Fitting a nanobody to a Peptidase M15A domain

How do you cover a surface that mixes exposed hydrophobic side chains with charges and bare backbone? A binder has to bury the greasy parts without stranding the polar groups beside them. The surface here belongs to a Peptidase M15A C-terminal domain-containing protein from Bacillota. All structures and outcomes below are computed, not measured, so real binding may differ.

Target: MALKNFTPDEFKCYCGCGLDVCEKLKGFAQNLRDYFGWPLVISSGARCPPVNRAEGGVPDSCHLTGEAFDGYFPGHMNEAVMQHMADFAVGQGIGVIRYPNQLFCHFQVYPRNSITY

Starting nanobody: EVQLQASGGGLVQAGGSLRLSCAASGSTFEIYEVAWYRQSPGKERELVAKSWDVTTLYADSVKGRFTISNDAAKNTVDLQMNSLKPEDTAVYYCNAKVLDLGDPDRTIYSVWGQGTQVTVSS

A model of the two together, with the target as the first chain:
Amino acid sequence: MALKNFTPDEFKCYCGCGLDVCEKLKGFAQNLRDYFGWPLVISSGARCPPVNRAEGGVPDSCHLTGEAFDGYFPGHMNEAVMQHMADFAVGQGIGVIRYPNQLFCHFQVYPRNSITY
Amino acid sequence: EVQLQASGGGLVQAGGSLRLSCAASGSTFEIYEVAWYRQSPGKERELVAKSWDVTTLYADSVKGRFTISNDAAKNTVDLQMNSLKPEDTAVYYCNAKVLDLGDPDRTIYSVWGQGTQVTVSS
Repeated sequence: MALKNFTPDEFKCYCGCGLDVCEKLKGFAQNLRDYFGWPLVISSGARCPPVNRAEGGVPDSCHLTGEAFDGYFPGHMNEAVMQHMADFAVGQGIGVIRYPNQLFCHFQVYPRNSITY
Repeated sequence: EVQLQASGGGLVQAGGSLRLSCAASGSTFEIYEVAWYRQSPGKERELVAKSWDVTTLYADSVKGRFTISNDAAKNTVDLQMNSLKPEDTAVYYCNAKVLDLGDPDRTIYSVWGQGTQVTVSS
């Protein structure tokens, strides 16, 4: 699926291995971008094992299977925006974890209530 | 077009220090995220350090020894590497996530610099 506001490589593991995020989450990323109207940074997409360890990911992270991405809106992140992003994700059946100290959200294929770390 | 230039590599003995610099150039862009990666022969590229907004992230293998920082005098994002080990031997690459201000779709994309070799002898 060609996305309007993302290049094909933005969701891939940055190590160059080719591991990619699934189409469901790419679609969600575009929906999120469309709803808020701000450029969205995909700070981490798919993560192969070395990348996942380097970013502090758990061994069974959804990033390892391309079933998660982390993102944020540069210049707009605060607790209210993160809550709104989480509410939007939950409403679309997307799992979300908010990281208010690091100012980003984790989104995953498997739905869950909004969780804060 | 945004171009990244990584520099500062070299040969150093174990326990020594090096400082890498990543400079961006171009006339119409914003940078939202900078990262340092490294790649050893026969291995895949791995994250070393990443910085965005007020947040930094370090790989466990370098935490406490490496520091990512902004050098306002040189207009660079630097990686200070202390207590270097032979295992740190690699080609180091910088990466940035940028917005071309002339892009009507306001797409954020990644740009990679050419690598700089770091060799740590025992």

Numbering is sequential along each chain, without an antibody scheme. Every substitution is in the nanobody, and each variant is compared with the parent sequence, meaning the best design so far.

L57I, in CDR2, leaves predicted affinity essentially unchanged. Neither leucine nor isoleucine makes a lasting contact with the target, so moving the branch point probably matters little. The parent sequence stays.

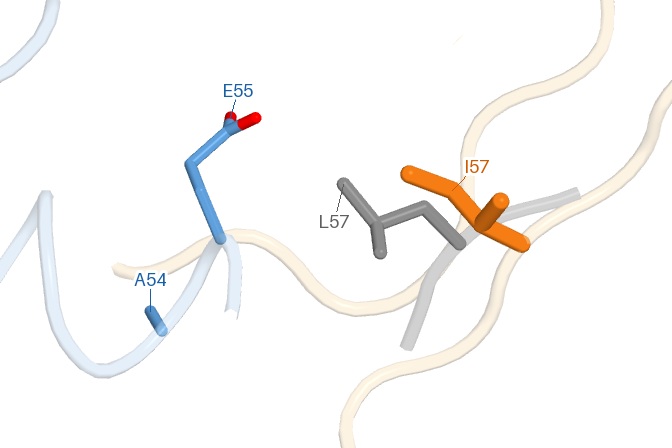
L57I near target Ala54 and Glu55, with the old side chain gray, the new one orange and target residues blue. The close-ups each come from a single predicted structure, whose polar contacts are dashed; the text counts only contacts that most of the models share.

K50E with D105N gives a large predicted loss. In the parent, CDR2 Lys50 hydrogen-bonds to the backbone of target Ser43, and the backbone of CDR3 Asp105 bonds to target Asn5. The variant has no reliable modelled placement. Glutamate cannot donate a hydrogen bond as lysine does, which makes it a suspect, but the two changes are not separated.

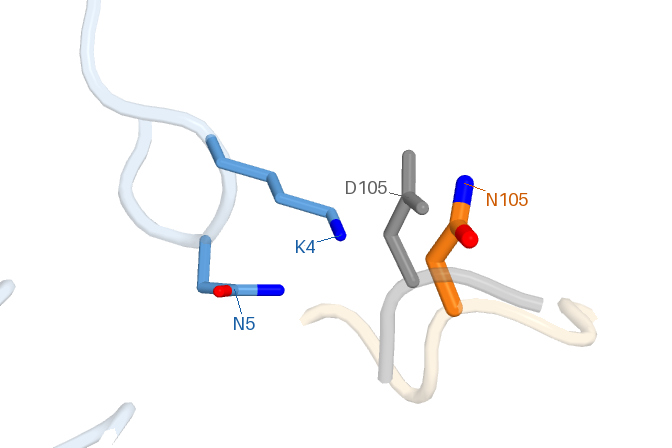
D105N by target Lys4 and Asn5, with the variant overlaid on the earlier pose.

With W52V and S110K, predicted affinity decreases sharply. CDR2 Trp52 normally rests against target Tyr72 and bonds to the Gln102 backbone, while CDR3 Ser110 hydrogen-bonds to target Glu10. No dependable complex emerges. Valine lacks both the broad ring and its NH donor, and lysine may not fit in serine's place.

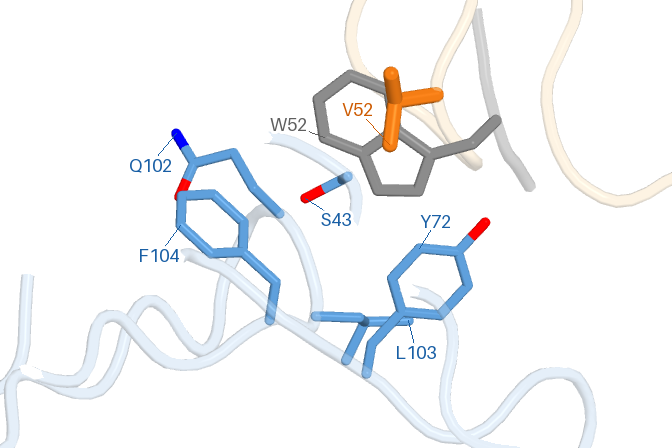
W52V beside target Tyr72, Gln102 and Phe104.

D53T plus V54I makes no appreciable difference to predicted affinity. Both original CDR2 residues only graze the target. Thr53 now meets target Tyr72 and Leu103 and bonds to the Gln102 backbone, and Ile54 leans on Leu103. The added contacts bring no evident benefit, and the pair is dropped.

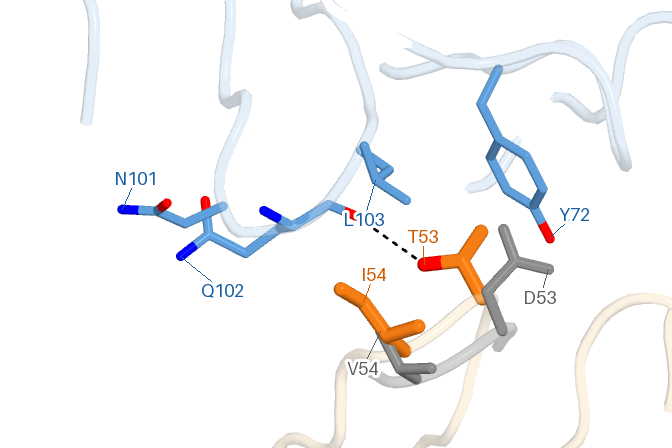
D53T and V54I near target Tyr72, Gln102 and Leu103.

Predicted affinity also holds level with Y32A and S110N. In CDR1, Ala32 loses the tyrosine's contact with target Val41 but keeps Pro74 and the backbone bond to Tyr72. Asn110 lets go of target Glu10, and the binder's Lys97 loses its salt bridge to Glu10 and its bond to the Ile42 backbone. These interactions seem dispensable here, though the parent is retained.

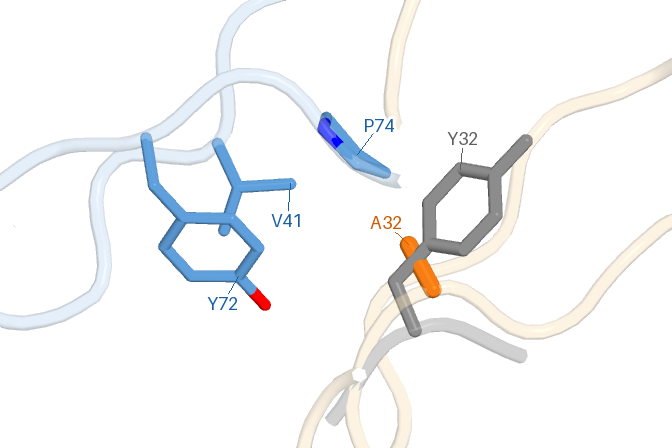
Y32A with target Val41, Tyr72 and Pro74.

Y32F together with K97V brings a steep predicted loss, and the complex can no longer be placed with confidence. Phenylalanine removes only a hydroxyl. Valine removes the charge and reach that let CDR3 Lys97 engage target Glu10, Val41 and Ile42. That looks the likelier cause, although it is not isolated.

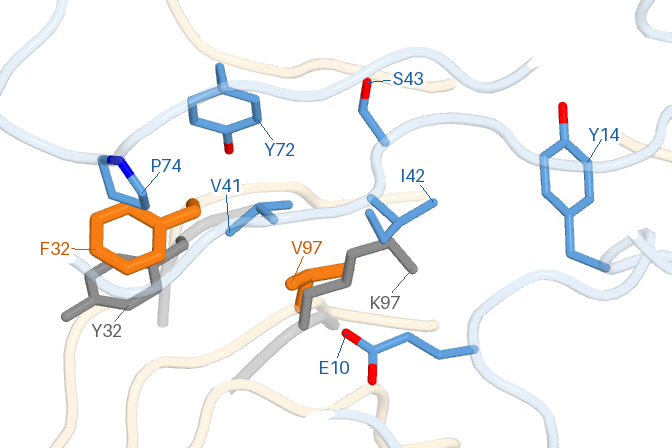
Y32F and K97V among target Glu10, Val41, Ile42, Tyr72 and Pro74.

With D53E, predicted affinity increases. Aspartate only brushes target Tyr72, whereas glutamate lies against Tyr72 and Leu103 and hydrogen-bonds to the Gly75 backbone. The extra methylene plausibly supplies both packing surface and the reach to deliver a carboxylate to that loop. This becomes the parent sequence.

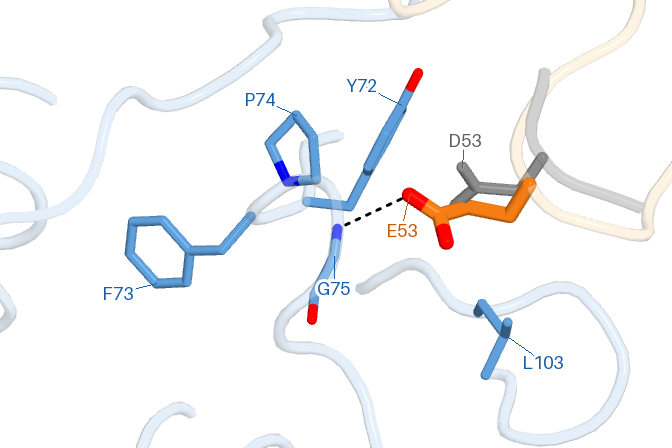
D53E beside target Tyr72, Gly75 and Leu103.

E33Q and Y109H produce a predicted loss. CDR1 Gln33 still touches target Ser43 but lacks glutamate's hydrogen bond to Tyr72. CDR3 His109 settles against target Thr7, which tyrosine only skimmed, and binder Trp112 picks up target Tyr14. These mixed changes do not reveal which substitution is responsible.

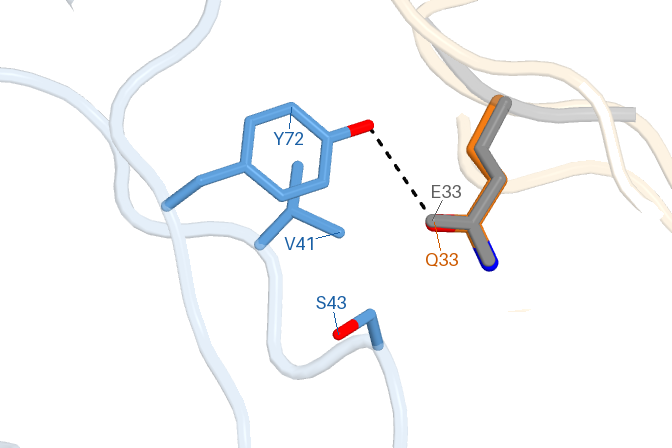
E33Q near target Val41, Ser43 and Tyr72.

For Y32T with W52Y, predicted affinity decreases substantially. Thr32 gives up target Val41. Tyr52 keeps target Tyr72 and the Gln102 backbone bond but loses Phe104, which tryptophan reaches in this parent, and binder Glu53 comes off Leu103. Shrinking both aromatics may leave too much hydrophobic surface uncovered.

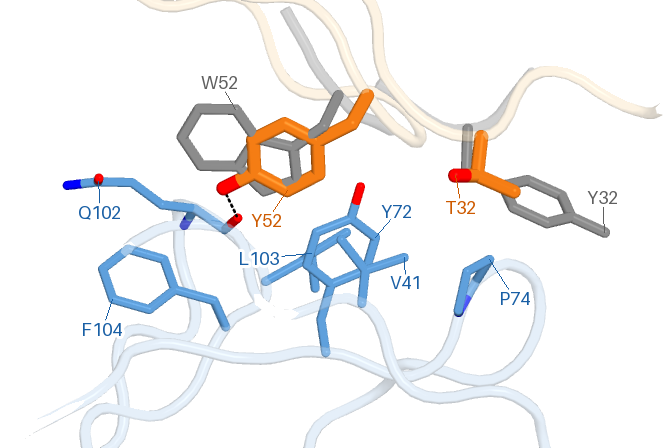
W52Y and Y32T with target Val41, Tyr72, Gln102 and Phe104.

T55I with R106E yields a predicted gain. CDR2 Ile55 trades threonine's bond to the target Gln102 backbone for contact with Leu103, while still touching Gln102. CDR3 Glu106 stays against target Pro39 and forms a salt bridge with Arg33, which arginine would tend to repel. The framework adjusts too: Tyr37 bonds to target Glu55 and Glu44 pairs with target Arg53, while a few contacts go, including that of binder Lys50 with Ser43. Either substitution could be helping, and both carry forward.

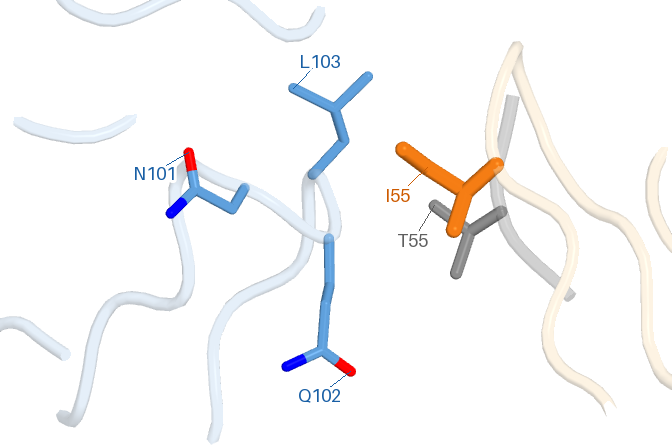
T55I next to target Asn101, Gln102 and Leu103.

E53R with T107V causes a large predicted loss. CDR3 Val107 still covers target Asn5 and Phe6 but lacks threonine's bond to the Asn5 backbone. Arg53 keeps target Tyr72 and Leu103 but loses Pro74 and the Gly75 bond, perhaps because it offers donors where an acceptor fits. Binder Tyr37 also leaves target Glu55.

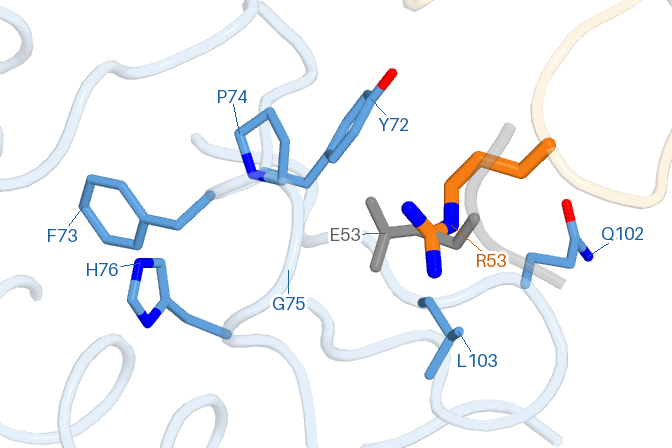
E53R near target Tyr72, Pro74, Gly75 and Leu103.

E53I alone decreases predicted affinity sharply. Isoleucine likewise retains target Tyr72 and Leu103 while losing Pro74 and Gly75, and polar contacts gained elsewhere do not compensate. Hydrophobic bulk is apparently not enough: of the residues tried here, only glutamate bonds to Gly75.

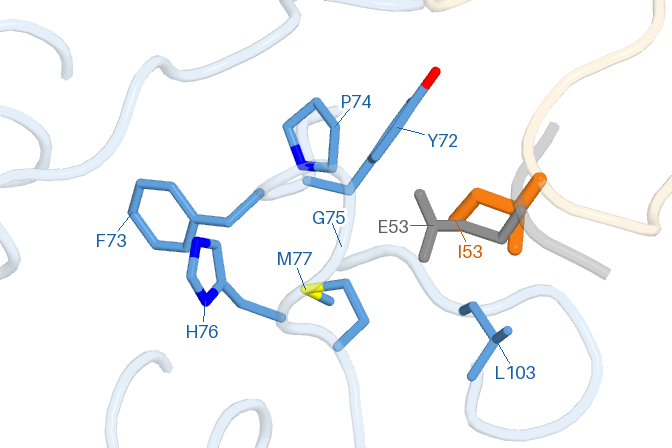
E53I against target Tyr72, Pro74, Gly75 and Leu103.

A large predicted loss follows I55H. Histidine hydrogen-bonds to the backbone of target Asn101 and Gln102 but abandons Leu103, and the framework contacts rearrange. Nonpolar cover may be worth more here than new hydrogen bonds, which must compete with water.

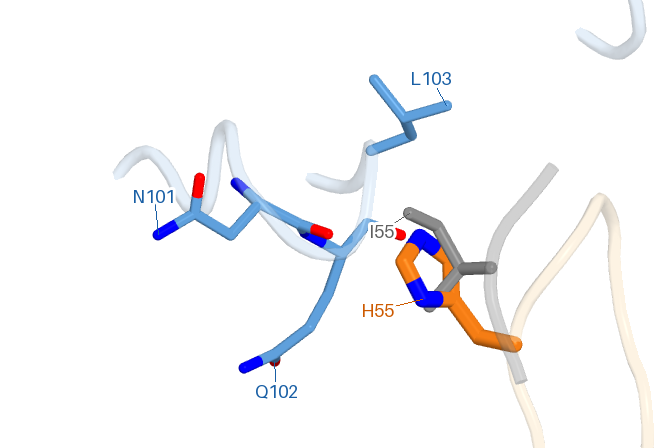
I55H with target Asn101, Gln102 and Leu103.

Predicted affinity increases with E33L. Leucine keeps the contact with target Ser43 and forfeits the bond to Tyr72, while binder Lys97 leaves Ser43 and regains its salt bridge to Glu10. Gln33 also lacked the Tyr72 bond, so that bond alone cannot explain both outcomes. Possibly a nonpolar side chain is cheaper to bury here than an acid or amide. Leu33 joins the parent sequence.

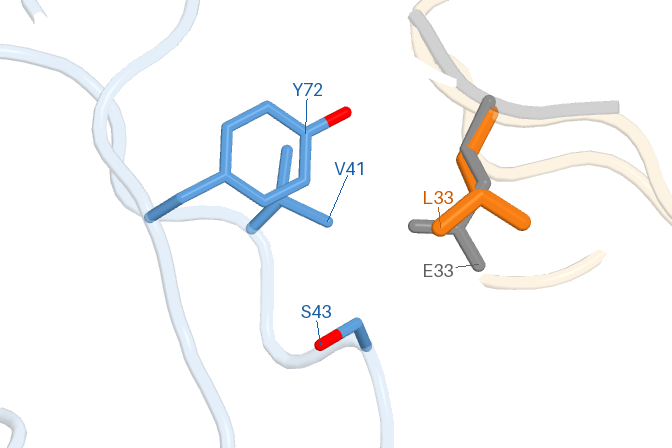
E33L beside target Val41, Ser43 and Tyr72.

W52Y with T107I results in a predicted loss. Tyr52 preserves the interactions with target Tyr72 and Gln102, and Ile107 sits against target Asn5 and Phe6 as threonine does. The contacts offer no explanation.

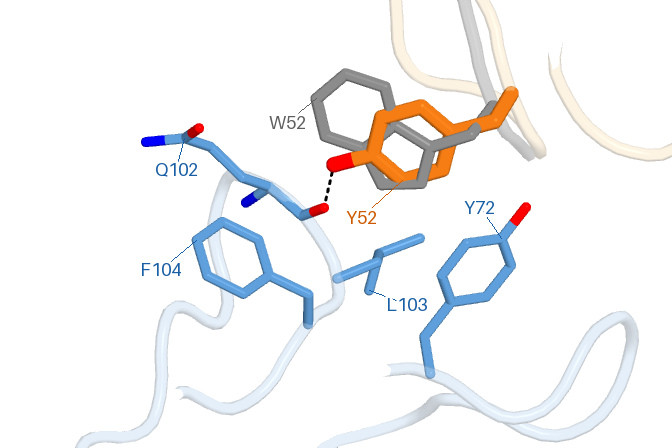
W52Y near target Tyr72, Gln102 and Phe104.

W52Y by itself decreases predicted affinity. Tyrosine keeps target Tyr72 and the Gln102 backbone bond but no longer nestles against Gln102, and framework contacts with target Ala54 and Glu55 weaken. Every variant replacing Trp52 fares worse, suggesting that the larger indole fits this patch best.

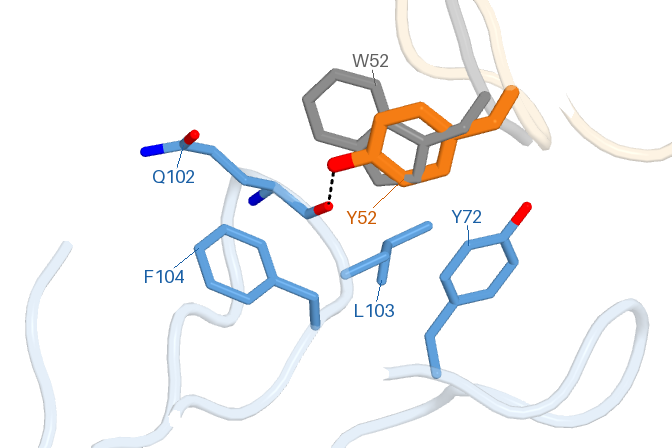
W52Y among target Tyr72, Gln102, Leu103 and Phe104.

I55L comes out as a predicted loss. Leucine touches target Gln102 and Leu103 just as isoleucine does, so the contacts do not account for it. Isoleucine's branching near the backbone may suit the loop better.

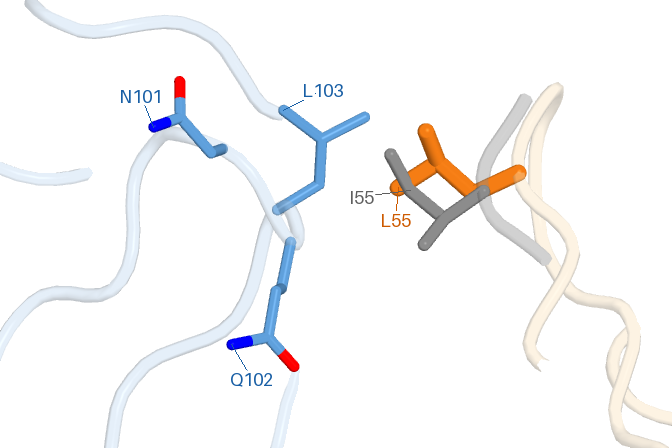
I55L by target Asn101, Gln102 and Leu103.

The best design overall carries E33L, D53E, T55I and R106E. It has a confidently modelled interface and a large predicted gain over the start.

Final nanobody: EVQLQASGGGLVQAGGSLRLSCAASGSTFEIYLVAWYRQSPGKERELVAKSWEVITLYADSVKGRFTISNDAAKNTVDLQMNSLKPEDTAVYYCNAKVLDLGDPDETIYSVWGQGTQVTVSS

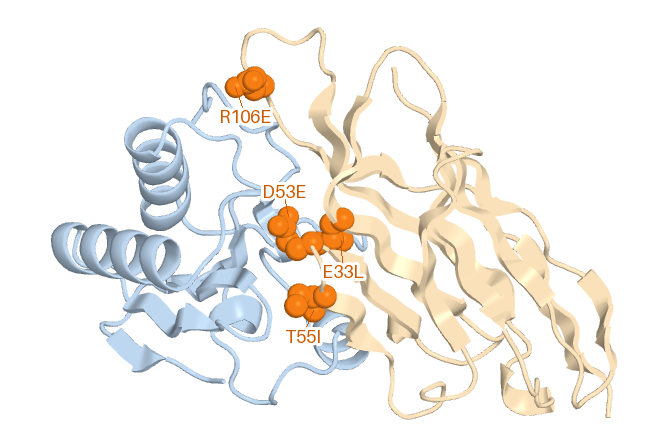
The final complex, with the target pale blue, the binder pale orange and side chains that differ from the start as orange spheres.

The predictions favor a closely fitted CDR2 over the target's Tyr72, Gln102 and Leu103: tryptophan at binder position 52, glutamate at 53 to reach the Gly75 backbone, and isoleucine at 55. They also favor leucine at 33 against target Ser43. An acid at 106 complements target Arg33, although its benefit is never separated from that of Ile55.

Around this core, binder Lys50 and Lys97 pair with target Glu55 and Glu10, and both look worth keeping, on the evidence of double substitutions only. CDR3 Thr107 and Ile108 cover target Phe6, Pro39 and Val41, while framework Tyr37 and Glu44 engage target Glu55 and Arg53.

The predictions argue against a smaller residue at 52, isoleucine or probably arginine at 53, and histidine or leucine at 55. At this site, additional contacts do not by themselves raise predicted affinity, and the length and shape of a side chain seem to count as much as its polarity.